Shaping a nanobody against arsenate reductase

The target, arsenate reductase (glutaredoxin) from Bacteroidota: MAVKLYHNTRCSKSRDVCTILEKKKVKTEVIEYLKTPLTQKELKDLLKMLNMKASELVRKGEPLFKEKYQGKKLTEVQWIKALIENPILIERPIIVKDDKAIIGRPPEKVIEFLKK

The starting nanobody: EVQLVESGGGLVQPGGSLRLSCAASGVDYDIDTMGWFRQAPGKGREFVATHTKSYFDSRTNYADSVKGRFTISRDNAGNSVYLQMNSLRAEDTAVYYCLFSDLDFGEDGGEYAYWGQGTQVTVSS

Here is the predicted structure of the unmutated complex.
């Protein structure tokens, strides 16, 4: 029914997607995952809907990644733990509709996603 | 390799002007936010200004202490940021750090940002 938006208010691309949803009058549940941490189950469900491995959801450009994870070989389980403990590393925004999900980068991908 | 190169610092008299420049390199994604913090001797780092690129609109933000005197801008490619500092005062004396991030950073910090090495600005008679 409602679209879920995994949102970071400090991220311009996340705000751009929010604006698209508002302009199209899409009923949206906003989840600020930096404030309300994802559970392991929630993250695994997202990865399944995105059809992604946890390692592919990691923002490798973050200073935190360079500091703690650069050059390390982590398992899928270890990456899931890392993303839950350090949610800034999770790629954003994530939009969920009808058990399907995309990463809204670039934001206009959301327009086509909403048509399905 | 990510690099930030600041320039434009120096010694200036009160009421004078300086223009700081900063270029980011080694980044293979669009930089969302660039900006400036400063650190005066014996004090903590203080937010100065940010410029955030957006699909719909660009945003600027300034510390209250510099509003009306400082202007932040970016080049068309978005990998360089500038700080025009006018009507400089003794209290503007500090090391000025360039930052960039995929997040807005305001007064509550650039904790998720890349930081430059800093450039000294000294306002003295």

The site is rich in positive charge, with Arg10, Arg59, Arg92 and Arg105 on the target's loops. Its helices add Ser12, Arg15 and Asp16, along with nonpolar surface at Ile20, Pro63 and Ile88. Numbering runs sequentially along each chain and follows no antibody scheme.

All structures and outcomes here are computed predictions about the interface, not measurements. Each variant is compared with the parent sequence, meaning the best design so far.

Is D32E predicted to help or harm binding? It is predicted to harm it. In CDR1, Asp32 rests against the target's Ser12 and hydrogen bonds to its backbone and side chain. Glu32 cannot be placed reliably, so it is only a guess that a negative charge held farther out fits poorly.

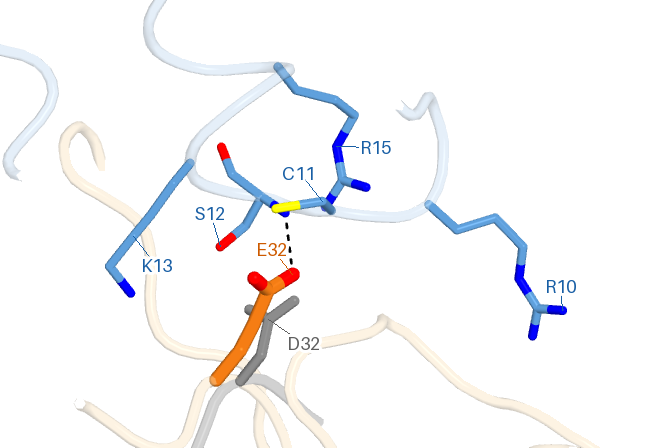
D32E, with the old side chain gray, the new one orange, and target residues including Arg10, Ser12 and Lys13 blue. In every panel, a dashed line is a polar contact in that particular model; only those that persist from model to model count as bonds in the text.

With K53R, is binding predicted to drop? No, it is predicted to stay about level, and the parent sequence stands. This CDR2 residue bonds to the target's Ser12 through its backbone, which lysine and arginine supply equally well.

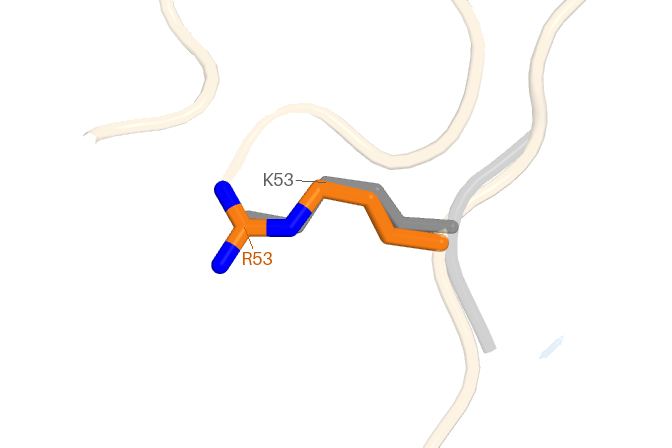
K53R, with no target residue near enough to draw.

After D104L, how well is the nanobody expected to bind? Probably less well. Asp104 in CDR3 lies against the target's Arg10, holds it through backbone hydrogen bonds and forms a salt bridge with Arg15. Leucine's placement is uncertain, but it has no charge to offer Arg15, a likely part of the cost.

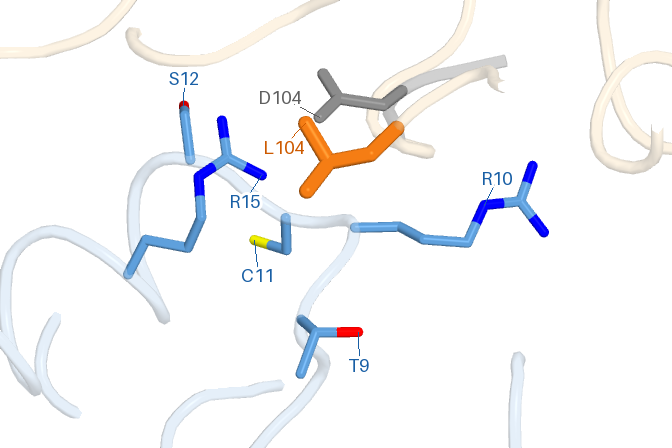
D104L laid onto the parent's pose, near target residues including Arg10 and Arg15.

Does D102Q + A113I strengthen or weaken the modelled complex? It weakens it. In CDR3, Asp102 forms salt bridges with the target's Arg59, Arg92 and Arg105, while Ala113 only grazes target Pro63. Neither replacement has a dependable position. Removing an acid from among arginines is a plausible cause, though the two swaps cannot be judged separately.

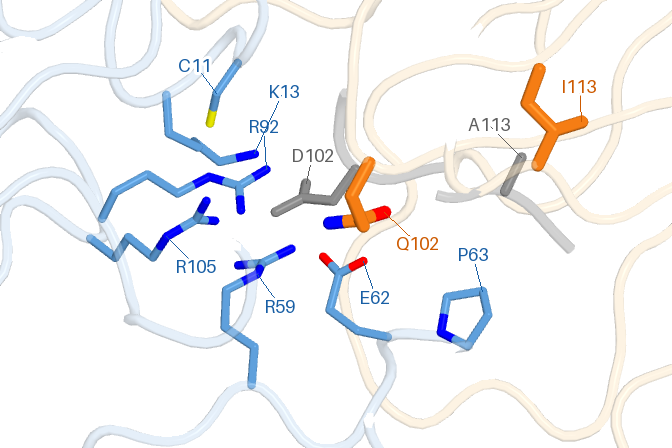
D102Q + A113I, with target residues including Arg59, Pro63, Arg92 and Arg105.

Is the R59T variant predicted to bind worse? No, about equally, and the swap is not kept. The nanobody's own Arg59, in CDR2, sits near the target's similarly charged Arg15. Threonine removes that pairing but makes no lasting contact, which suggests that any repulsion costs little.

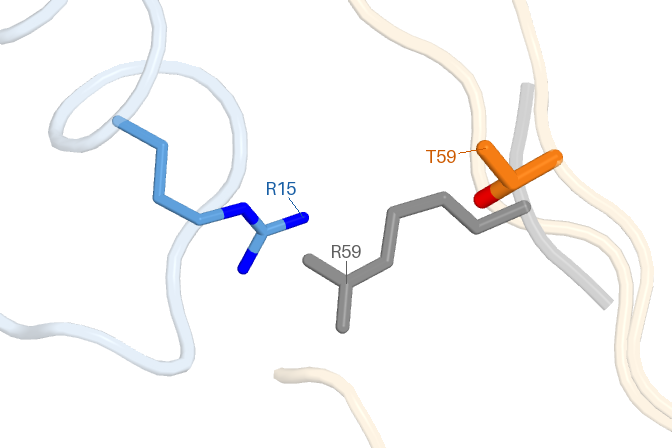
The nanobody's R59T swap beside target Arg15.

Does D32Q + E107P help or harm predicted binding? It helps, and this variant becomes the parent sequence. Gln32 keeps aspartate's contacts with target Ser12, adds a hydrogen bond to the backbone of Arg10 and settles against Cys11. Its amide can donate hydrogen bonds as well as accept them, which may suit this stretch of backbone. Position 107 in CDR3 has no persistent target contact before or after, but this variant alone cannot divide the credit.

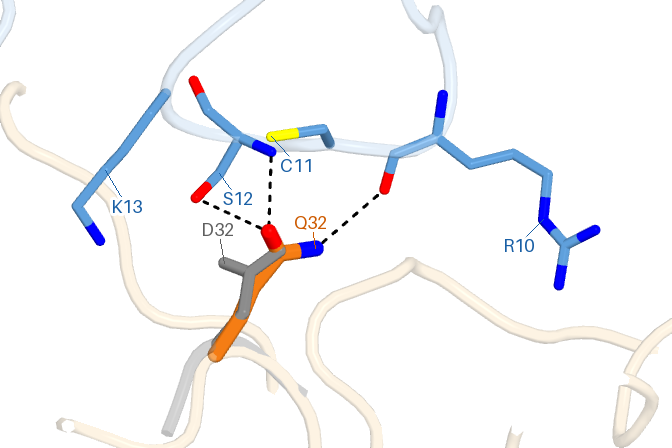
D32Q beside target Arg10, Cys11, Ser12 and Lys13.

Suppose Q32D is introduced. Is binding predicted to drop? Yes, it is. Aspartate retains the contacts with target Ser12 but gives up those with Arg10 and Cys11. Because the nanobody's Pro107 stays in place, this comparison isolates a benefit of Gln32, which is retained.

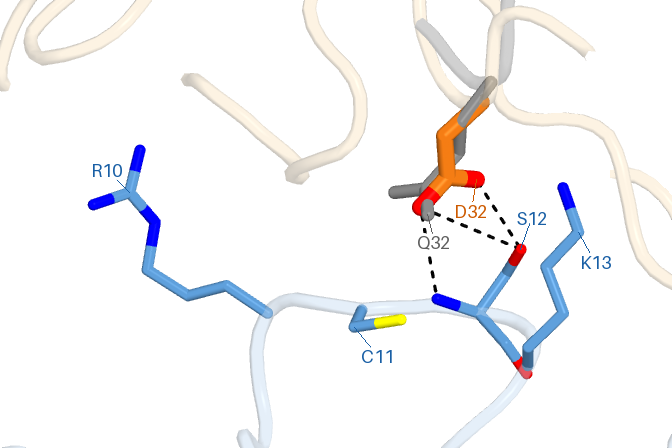
Q32D beside target Arg10, Cys11, Ser12 and Lys13.

How well is the nanobody expected to bind after Y112R? Probably less well than before. Tyr112 in CDR3 leans on the target's Ile88, whereas the arginine's position is unresolved. A positive side chain is presumably a poor substitute for an aromatic ring on a nonpolar patch within an already positive site.

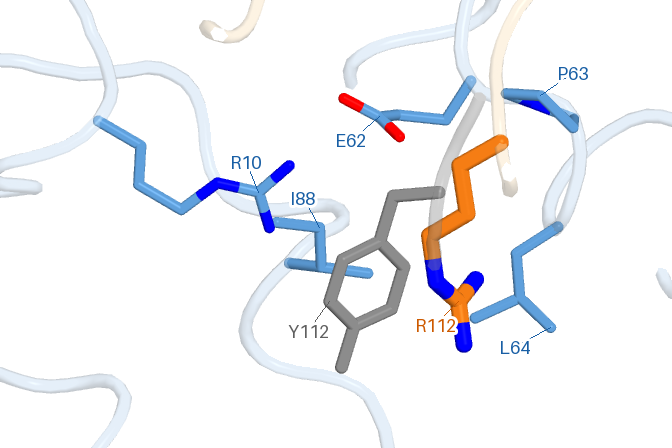
Y112R, with target residues including Arg10, Pro63 and Ile88.

Does L103I strengthen or weaken the predicted complex? It strengthens it, and the swap joins the parent sequence. Leu103 in CDR3 nestles among the target's Arg10, Cys11, Ile88 and Arg92, while isoleucine keeps only Arg10 and Ile88. Branching closer to the backbone may give a better fit, but the contacts themselves do not explain the gain.

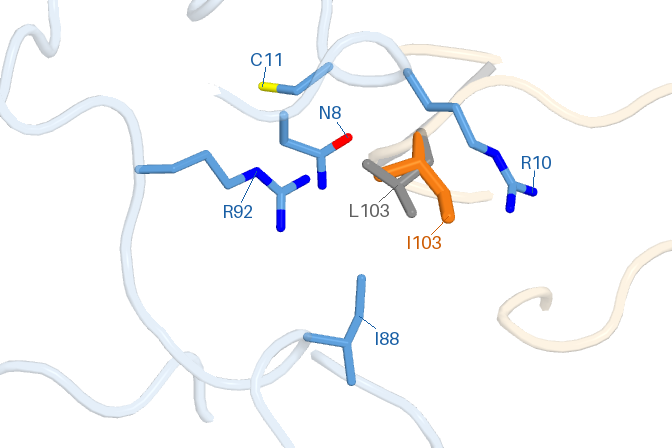
L103I among target Asn8, Arg10, Cys11, Ile88 and Arg92.

Is the Y114P variant expected to bind worse? Yes, worse. Tyr114 in CDR3 hydrogen bonds to the backbone of target Gly61 and lies against Pro63. Proline does neither, and the nanobody's Ile103 and Tyr112 both lose touch with target Ile88, suggesting that the loop shifts. CDR2 gains a hydrogen bond from Ser54 to target Asp16 and a contact from Phe56 to target Lys23, apparently too little to compensate.

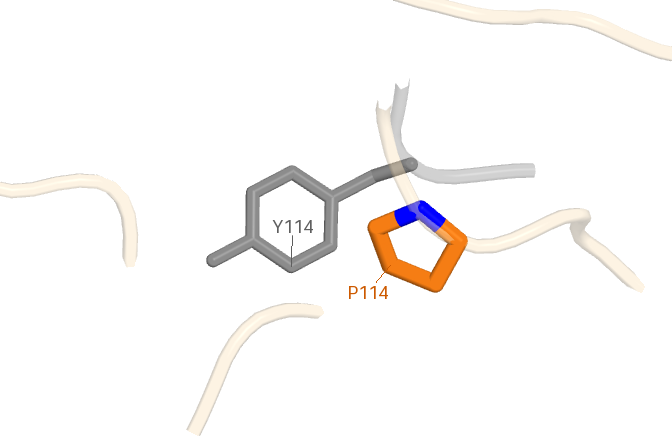
Y114P, with the parent laid onto the new pose and no target residue near enough to draw.

Is D104E predicted to help or harm binding? It is predicted to harm it greatly. Glutamate keeps the charge but adds a carbon, and it finds no trustworthy placement where aspartate engages target Arg10 and Arg15. Taken with the leucine result, this suggests that the position needs both a negative charge and a short reach.

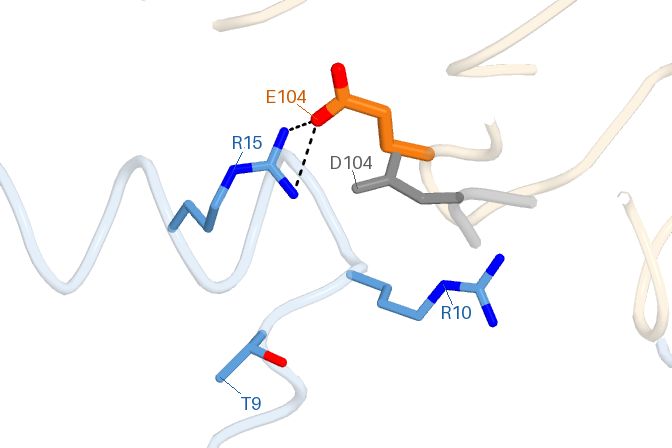
D104E beside target Thr9, Arg10 and Arg15.

With Y55H, is binding predicted to drop? No, it is predicted to rise, and the swap is carried forward. His55 in CDR2 keeps the backbone hydrogen bond to target Asp16 but no longer presses against that residue as tyrosine does. Its neighbours also bond to Asp16, Ser54 through its side chain and Phe56 through its backbone. The smaller ring may let the loop settle around the acid.

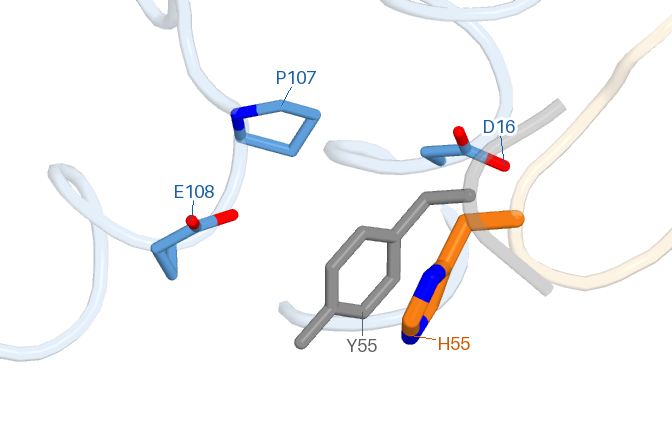
Y55H near target Asp16, Pro107 and Glu108.

After I103D, how well is the nanobody expected to bind? Probably far less well. Aspartate still touches target Arg10 and gains a hydrogen bond to Asn8 and a salt bridge with Arg92, but loses isoleucine's contact with Ile88. Elsewhere, His55 bonds to target Glu108 and Asp102 rests on target Arg59, while a salt bridge that the parent sequence makes from CDR3's Glu111 to target Arg10 disappears. The new polar contacts may not repay the cost of stripping water from a charge at a partly nonpolar spot.

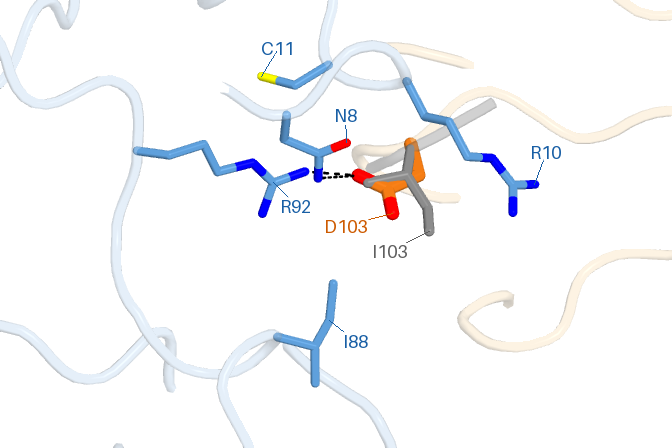
I103D among target Asn8, Arg10, Cys11, Ile88 and Arg92.

Does F105Y strengthen or weaken the modelled complex? It weakens it sharply. Either ring at this CDR3 position merely brushes target Arg10. Yet Ile103 loses its contact with target Ile88 and Glu111 its salt bridge with target Arg10, although Asp102 gains one with target Arg92. The added hydroxyl seems to act indirectly, perhaps by rearranging the loop.

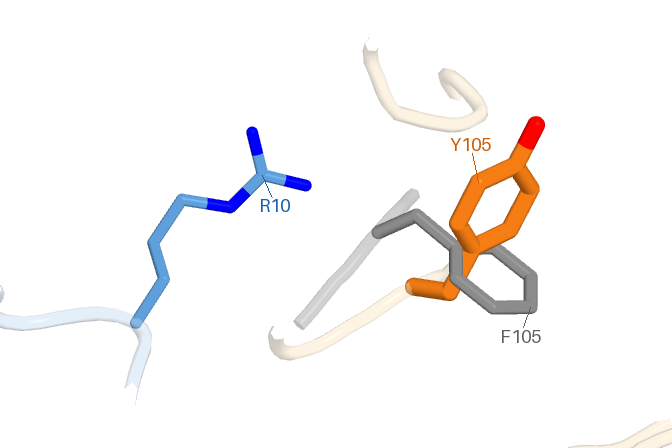
F105Y beside target Arg10.

Is the E111W + Y114F variant predicted to bind worse? Yes, far worse. Neither new residue holds on to the target, so Glu111's salt bridge with Arg10 goes, as do Tyr114's contacts with Gly61 and Pro63. Tyr112 trades target Ile88 for packing and a hydrogen bond at Arg10, Phe56 loses its backbone bond to target Asp16, and Asp102 gains a salt bridge with target Arg92. The missing charge and the missing hydroxyl could both matter, and neither swap can be blamed alone.

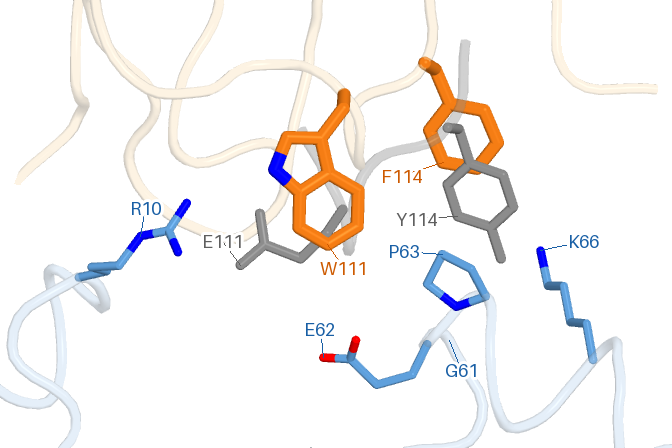
E111W + Y114F, with target residues including Arg10, Gly61 and Pro63.

The best design overall carries D32Q + Y55H + L103I + E107P. It is predicted to bind far better than the starting nanobody, with moderate confidence in the modelled interface.

Its sequence: EVQLVESGGGLVQPGGSLRLSCAASGVDYDIQTMGWFRQAPGKGREFVATHTKSHFDSRTNYADSVKGRFTISRDNAGNSVYLQMNSLRAEDTAVYYCLFSDIDFGPDGGEYAYWGQGTQVTVSS

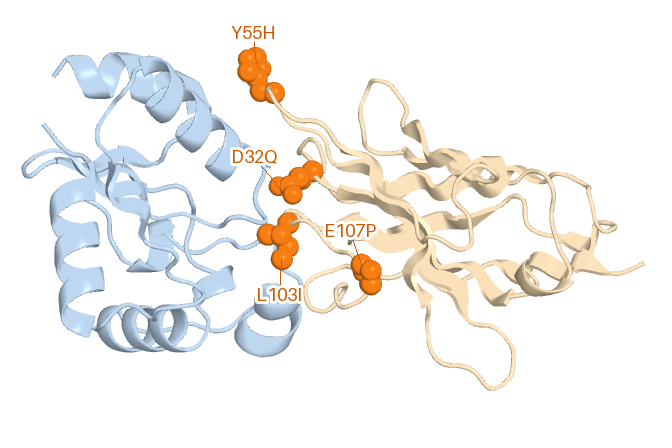
The whole final complex, with the target pale blue, the nanobody pale orange and the changed side chains as orange spheres.

Against this target, the predictions favor a CDR3 that meets the arginines with acids: Asp102 for target Arg59 and Arg105, the short Asp104 for Arg15, and Glu111 for Arg10. The evidence for Asp102 and Glu111 is less direct, since each is swapped only in a pair. The same loop does best with nonpolar Ile103 and aromatic Tyr112 on target Ile88, and Tyr114 at target Gly61 and Pro63. In CDR1, a neutral amide, Gln32, suits the target backbone around Ser12. In CDR2, His55 is favored in a loop that hydrogen bonds to target Asp16 and sets Phe56 against target Thr19 and Ile20, while positions 53 and 59 tolerate the swaps tried.

The predictions disfavor an acid at nanobody position 32 or 103, leucine or glutamate at 104, arginine at 112 and proline at 114. They also favor keeping Phe105, where a single added hydroxyl is costly despite the ring's slight contact with the target.